User: Which surface of the target, the bacterial ribonuclease P protein component, does this nanobody cover?

Target: MLPKVHRLTNSEDFRRTVRSGQRSVTPTLVLHSAFDGGDDPARFGVTVSKSVGGSVVRHRVARQIRHGILDRLTDVPSGSRWVIRALPAAGAQASGDRASPGTDVQDGIELALRGTGR

Starting nanobody: QVQLVESGGGLVQAGGSLRLSCTASGRNFEPFVMAWFRQAPGKEREFLATVFWDTGRTYYMDSVKGRFTISRDKGKNTVYLQMDSLKPEDTAVYYCTALDEYDPEPDYWGQGTQVTVSS

Modelled complex:
């Protein structure tokens, strides 16, 4: 679980991030990001649809994404909002050594940060 | 409300080819991605390939890479799966699905089309 301070739970903020945010695409995830500025902690929403797999598989995918977020958290700017959506391939890749949701979230964060010139 | 209809399945000898189609009906069909899955008797549904609707970018499982090709025709609201060098282990019901960009649920699924590869 992500710390509560880093959870994006407001549904309007979620929708605004998806609608208006920068899109960064990887083989297993899409990331939407918005960089509002300020001192508030970065906030993350994670969604994993039923297309990814059964309950056990979806939980594994979500855990890998959250772990990848935590590994990069010190690099993520304050005042940012993120929505991370697992793609259909994520379930199949959750147990392999190839591109995985955990690796992809880190790559996706890096791509998004390069897009801001930071 | 969107309906997905798969077609193009059938019986084919090993080494042969089939082209599956999946056509969307309904208003405002604008998916983010479409994907092909299959399910053999007694097995879990298996992901095969994804295509991004806007860009046409693709991703494949290793088991089908080089043999299967996913593509889409935005003008016909259709995704295709070209299956070459078919093997008996490719025998399954093949399903397409579409993911909406904004709503993490629901997924849209077709009814499936049977592919049978005889030795």
């Amino acid at each position: 679980m992500l710390p509560k301070v880093h959870r994006l739970t407001n549904s309007e903020d979620f929708r605004r991030t998806v609608r208006s945010g920068q899109r960064s695409v990887t083989p297993t995830l899409v990331l939407h990001s918005a960089f509002d500025g300020g001192d508030d902690p970065a906030r993350f929403g994670v969604t994993v649809s039923k297309s990814v797999g059964g309950s056990v598989v979806r939980h594994r995918v979500a855990r890998q994404i959250r772990h990848g977020i935590l590994d990069r958290l010190t690099d993520v700017p304050s005042g940012s909002r993120w929505v991370i959506r697992a793609l259909p391939a994520a379930g199949a890749q959750a147990s392999g050594d190839r591109a995985s949701p955990g690796t992809d979230v880190q790559d996706g964060i890096e791509l998004a940060l390069r897009g801001t010139g930071r | 409300q969107v309906q997905l209809v798969e077609s193009g399945g059938g019986l084919v000898q090993a080494g042969g080819s089939l082209r599956l189609s999946c056509t969307a009906s309904g208003r405002n069909f604008e998916p983010f991605v479409m994907a092909w899955f299959r399910q053999a008797p007694g097995k879990e549904r298996e992901f095969l390939a994804t295509v991004f609707w806007d860009t046409g970018r693709t991703y494949y499982m290793d088991s089908v890479k080089g043999r299967f090709t996913i593509s889409r025709d935005k003008g016909k609201n259709t995704v295709y799966l070209q299956m070459d060098s078919l093997k008996p282990e490719d025998t399954a019901v093949y399903y397409c699905t579409a993911l909406d960009e904004y709503d993490p649920e629901p997924d849209y699924w077709g009814q499936g089309t049977q592919v049978t590869v005889s030795s």

Model: It covers a patch of strands and the neighbouring helices and loops. The strands present the target's Arg23, Val25, Val30 and Arg85, with Leu87, Pro88 and Ala89 just beyond. The nanobody meets them with all three CDRs and part of its framework. Numbering runs sequentially along each chain, without an antibody scheme. All structures and outcomes here come from prediction, so real binding may differ.

User: What does F32V, in the nanobody's CDR1, do?

Model: Predicted binding is about unchanged, so the baseline, meaning the best design so far, stays. Phe32 rests against the target's Arg23, Val30 and Leu87, while valine only grazes them. The ring's contacts apparently add little.

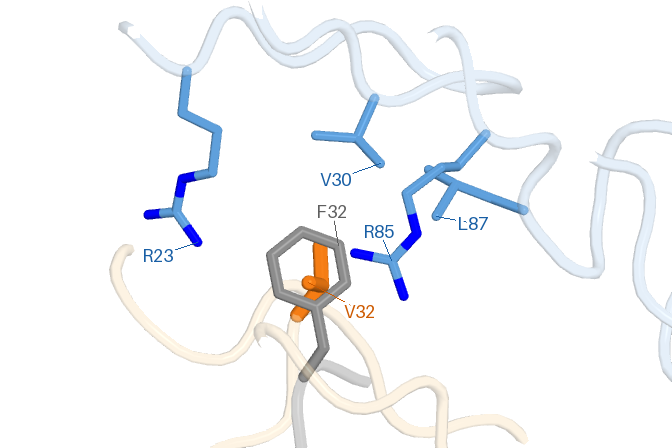
F32V near the target's Arg23, Val30, Arg85 and Leu87, with the old side chain gray, the new one orange and target residues blue. Here and below, any dashes link polar atoms that lie close in one sampled model; the discussion ignores those that don't recur across predictions.

User: And L99G in CDR3?

Model: This candidate comes out behind in the prediction and is dropped. Leu99 lies against the target's Arg85 and Pro88. With glycine, the nanobody has no reliable placement, so new contacts cannot be read. Lost nonpolar contact and a floppier loop are both plausible causes.

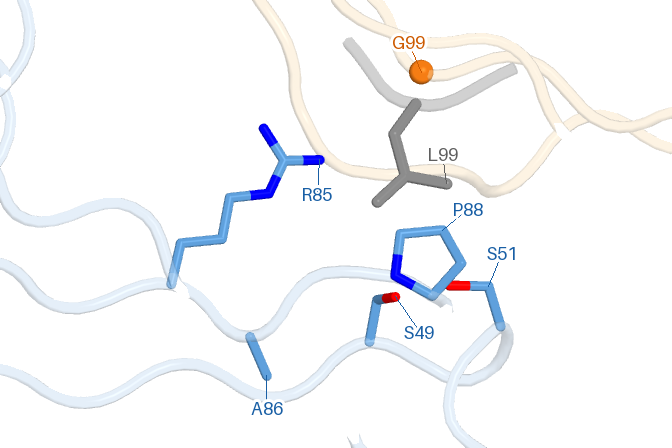
L99G laid onto the earlier design's pose, with the target's Ser51, Arg85 and Pro88.

User: What about F52G in CDR2?

Model: Predicted binding is weaker, and Phe52 stays. Its ring covers the target's Val25 and Leu87, a natural match for a large hydrophobic group. Glycine offers nothing to cover them with, though the candidate's pose is too uncertain to confirm that explanation.

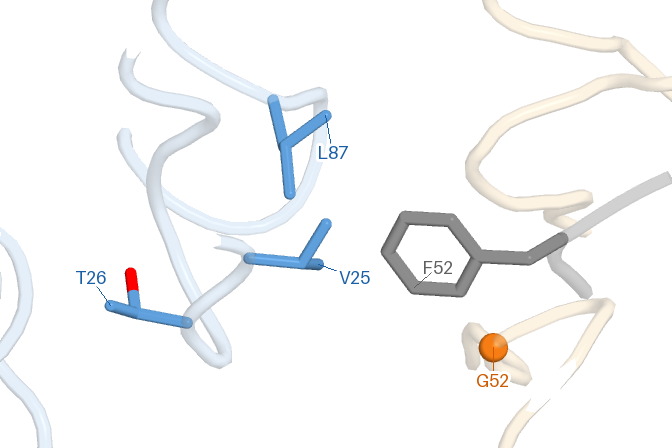
F52G with the target's Val25, Thr26 and Leu87.

User: How does D54E, also in CDR2, fare?

Model: It comes out ahead in the prediction and becomes the baseline. Asp54 only brushes the target's Arg23, and the longer Glu54 makes no lasting contact. The nanobody's Asp107 also stops resting against the target's Ser51. These contacts do not explain the gain.

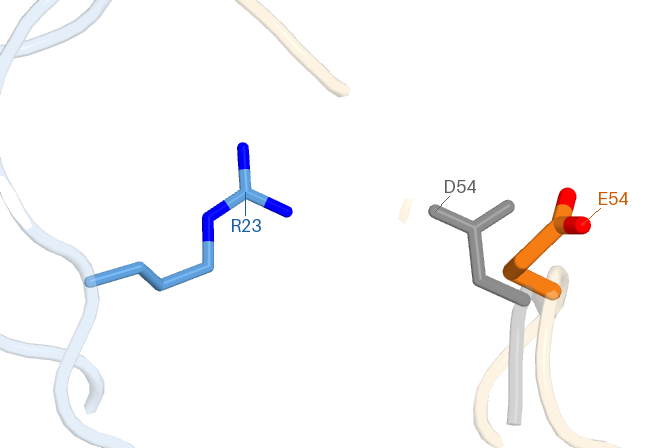
D54E beside the target's Arg23.

User: What happens with F52T?

Model: The edit is predicted to diminish binding sharply and is discarded. The contacts of Phe52 with the target's Val25 and Leu87 give way to an uncertain pose. Threonine is short and partly polar, so it is probably a poor cover for that hydrophobic pair.

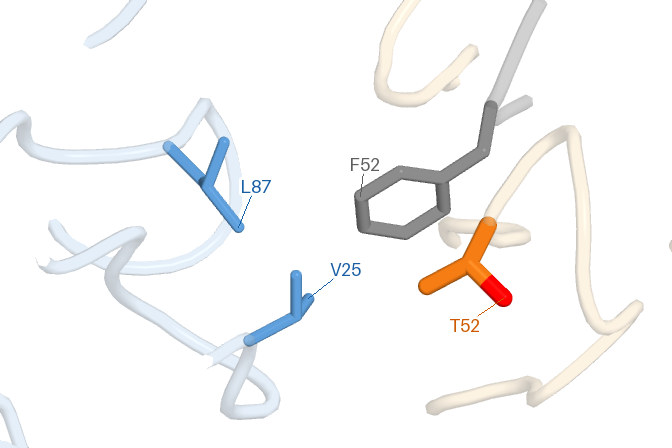
F52T with the target's Val25 and Leu87.

User: E101R reverses a charge in CDR3. What follows?

Model: Predicted binding is stronger, and the edit is kept. Glu101 forms a salt bridge with the target's Arg23, whereas Arg101 puts a like charge beside it, which is normally unfavorable. The backbone hydrogen bond to the target's Arg85 survives, and the nanobody's Asp107 gains a hydrogen bond to the target's Ser49. A shift in the loop may outweigh the lost charge pair.

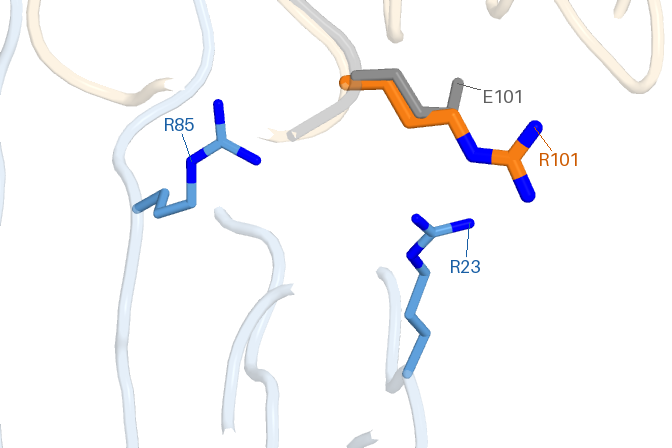
E101R with the target's Arg23 and Arg85.

User: What about F32E/P106T, in CDR1 and CDR3?

Model: The pair is predicted to boost binding, and both edits join the baseline. Glu32 keeps the ring's contact with the target's Val30, gives up Leu87 and forms a salt bridge with Arg23. Pro106 has no lasting contact, but Thr106 bonds to the target's Arg85 through its backbone. Meanwhile, the nanobody's Arg101 loses its backbone bond to Arg85, and Asp107 loses a bond to the backbone of the target's Lys50. This candidate alone cannot divide the credit.

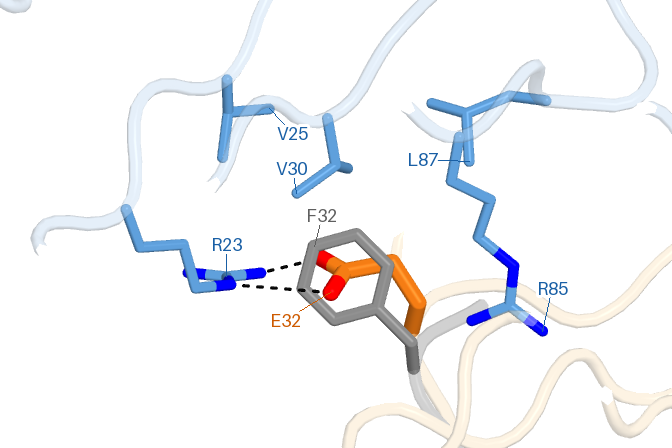
F32E with the target's Arg23, Val30, Arg85 and Leu87.

User: And R101E on this baseline?

Model: It falls far behind in the prediction, so Arg101 stays. The like-charge pairing with the target's Arg23 disappears, but the glutamate does not regain its salt bridge and only skims Val18, Arg23 and Arg85. With the nanobody's Glu32 already engaging Arg23, another acid may be unwelcome.

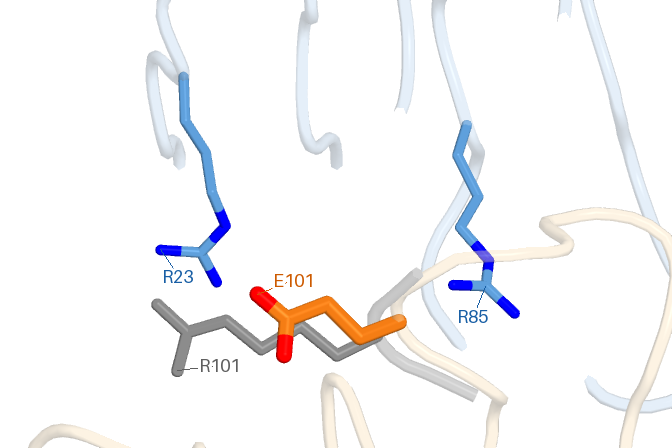
R101E near the target's Arg23 and Arg85.

User: How does F52L/R101S do?

Model: Predicted binding is much weaker, and neither edit is kept. Leu52 reaches the target's Val25 but loses Leu87. Ser101 removes the like charge near Arg23 and makes only glancing contacts, while the nanobody's Glu32 settles against Arg23. Either shortened side chain could be responsible.

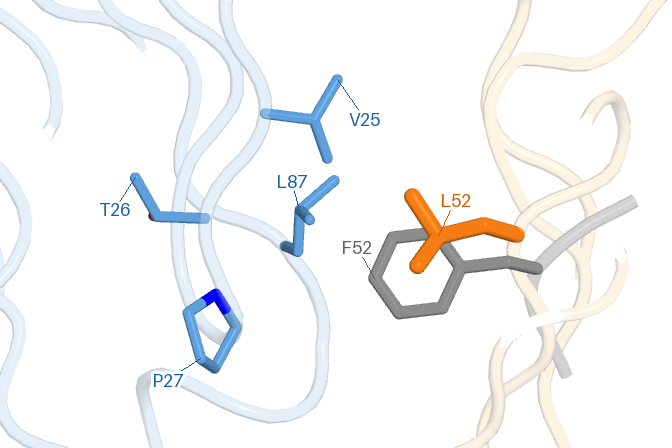
F52L with the target's Val25, Pro27 and Leu87.

User: What does T106E change?

Model: The candidate is about level in the prediction, so Thr106 remains. Both residues hydrogen-bond to the target's Arg85 through their backbone, which may be why the side chain matters little.

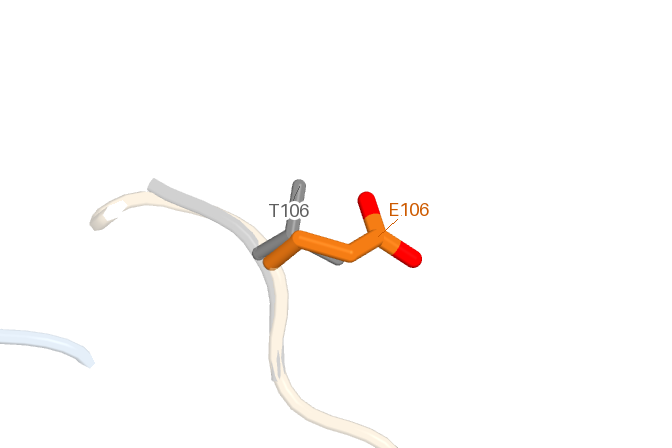
T106E, with no target residue close enough to be drawn.

User: And F52L/L99F?

Model: Together they are predicted to diminish binding greatly, and the baseline holds. Leu52 again touches the target's Val25 without reaching Leu87. Phe99 keeps leucine's contacts with Leu87 and Pro88 but trades Arg85 for Ser51, to which the nanobody's Asp107 gains a hydrogen bond. Both candidates carrying Leu52 fare badly, which casts suspicion on it, but neither isolates it.

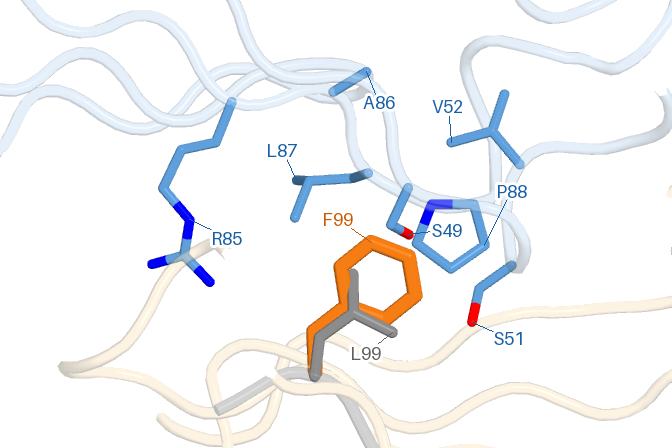
L99F with the target's Ser51, Arg85, Leu87 and Pro88.

User: What about P104V in CDR3?

Model: Valine comes out ahead in the prediction and is carried forward. In the baseline, Pro104 nestles against the target's Phe14, Val18 and Arg85, with a backbone bond to Arg85. Val104 keeps all of this and also reaches Thr47. Its branched side chain probably fills this largely nonpolar spot better.

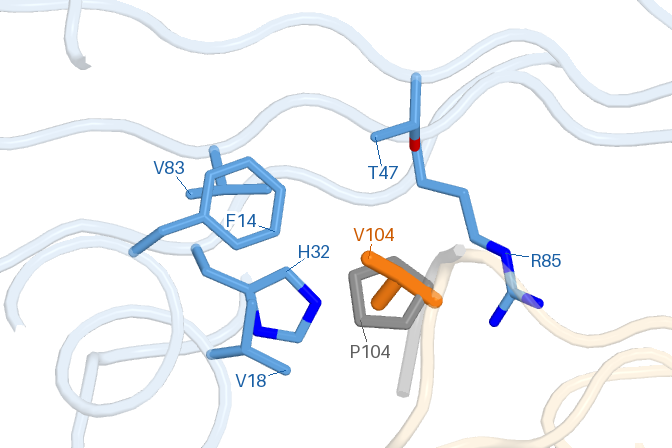
P104V among the target's Phe14, Val18, Thr47 and Arg85.

User: What does E32F do here?

Model: Predicted binding is weaker, so Glu32 stays. The ring returns to the target's Arg23, Val30 and Leu87, but the salt bridge is gone, and the nanobody's Phe37 loses touch with the target's Ser51. This edit isolates position 32. Since valine and phenylalanine perform alike earlier, charge seems more useful here than hydrophobic bulk.

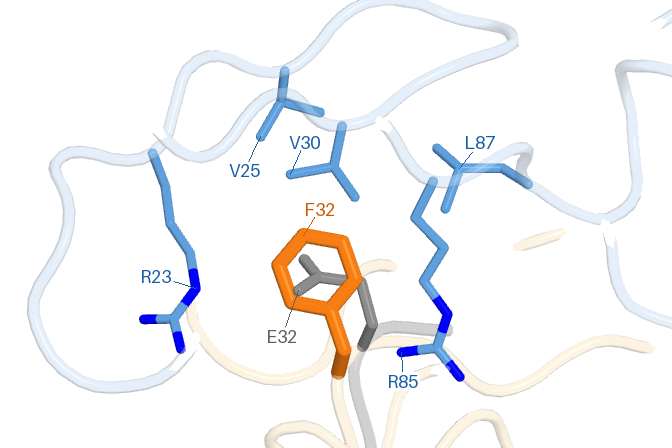
E32F with the target's Arg23, Val30 and Leu87.

User: How about Y59I/D100E, in CDR2 and CDR3?

Model: This pair is predicted to boost binding and forms the new baseline. Tyr59 by now only grazes the target's Pro27, whereas Ile59 sits against Pro27 and Ala89, and the nanobody's Phe52 also reaches Pro27. Glu100 keeps the aspartate's backbone bond to the target's Arg85, while the nanobody's Asp107 loses its bond to the backbone of Ser51. A snugger nonpolar fit around Pro27 is a plausible cause, but the edits are not tested separately.

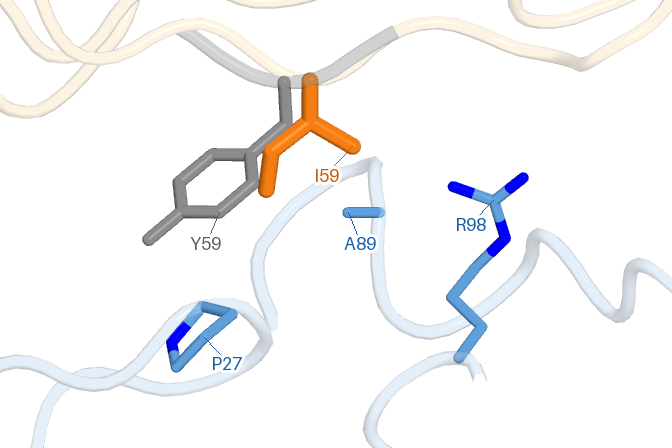
Y59I with the target's Pro27, Ala89 and Arg98.

User: What comes of R57S in CDR2?

Model: Predicted binding hardly moves, and the edit is not adopted. Arg57 leans on the target's Pro27, while serine makes no lasting contact. That contact seems dispensable, perhaps because the nanobody's Phe52 and Ile59 also cover Pro27.

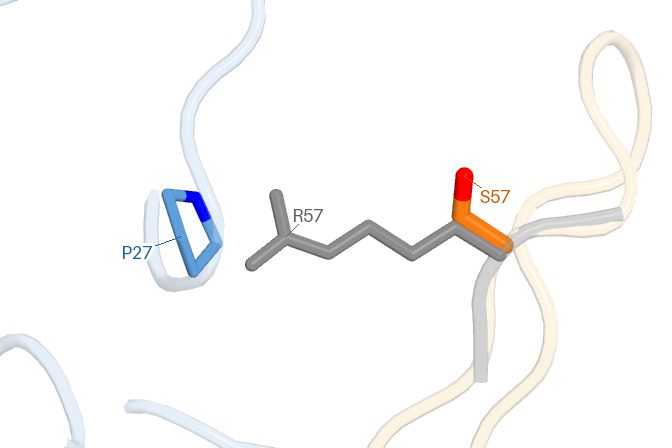
R57S beside the target's Pro27.

User: And E32D/R101D?

Model: The candidate comes out far behind in the prediction and is set aside. Asp32 keeps contact with the target's Val30 and forms salt bridges with Arg23 and Arg85, while Asp101 replaces the like-charge pairing with a bridge to Arg23. The nanobody's Asp107 loses its own bridge to Arg85, though new hydrogen bonds involving backbone appear at Asp103 and Asp107. The contacts look attractive and do not explain so large a drop. Crowded acids may compete for the same arginines, but neither edit is isolated.

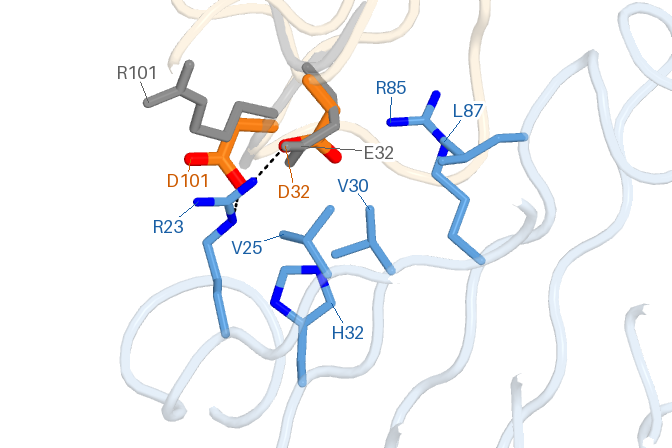
E32D/R101D with the target's Arg23, Val30 and Arg85.

User: What about V33L/R57S, in CDR1 and CDR2?

Model: It is roughly even in the prediction, so the baseline stands. Leu33 touches the target's Leu87 and Pro88 just as valine does, while the nanobody's Ala35 loses Pro88. Ser57 again gives up Pro27. The extra bulk at position 33 brings no evident benefit.

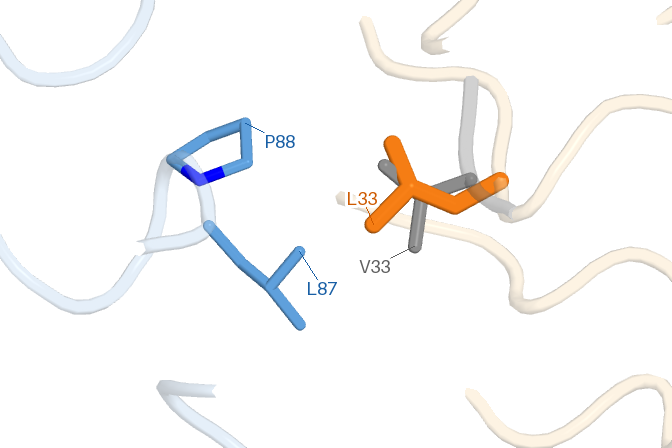
V33L with the target's Leu87 and Pro88.

User: Which design is best overall?

Model: The one carrying F32E/D54E/Y59I/D100E/E101R/P104V/P106T. Its predicted binding is far stronger than that of the start, and its interface is modelled with confidence.

Final nanobody: QVQLVESGGGLVQAGGSLRLSCTASGRNFEPEVMAWFRQAPGKEREFLATVFWETGRTIYMDSVKGRFTISRDKGKNTVYLQMDSLKPEDTAVYYCTALERYDVETDYWGQGTQVTVSS

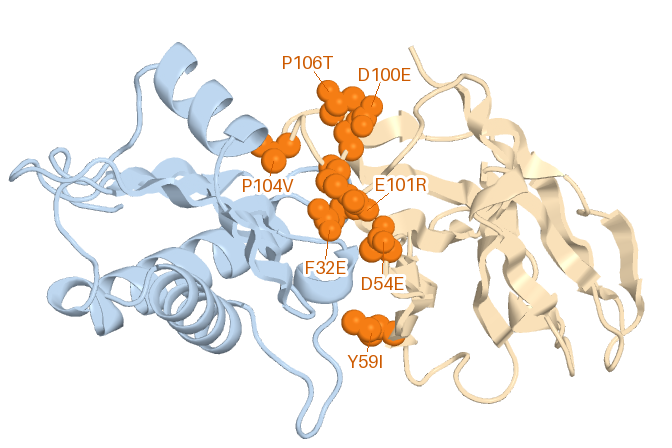
The final complex, with the target pale blue, the nanobody pale orange and side chains that differ from the start as orange spheres.

User: What does this target want from a binder?

Model: The predictions favor hydrophobic cover over the target's Val25, Pro27, Leu87, Pro88 and Ala89. On the nanobody, that means Phe52 and Leu99, supported by Val33, Ile59 and the framework's Phe37 and Phe47. Valine at 104 suits the spot by the target's Phe14, Val18 and Thr47.

Among polar contacts, they favor Glu32 paired with the target's Arg23, and arginine at 101 despite its like charge. The CDR3 backbone at 100, 104 and 106 bonds to the target's Arg85, while the nanobody's Asp107 and Asp62 form salt bridges with Arg85 and Arg98 respectively. Positions 33, 57 and 106 tolerate the substitutions tried.

The predictions argue against shrinking Phe52, stripping Leu99 to glycine, or placing an acid at 101 alongside one at 32. Although this surface is rich in arginine, extra salt bridges do not guarantee stronger predicted binding.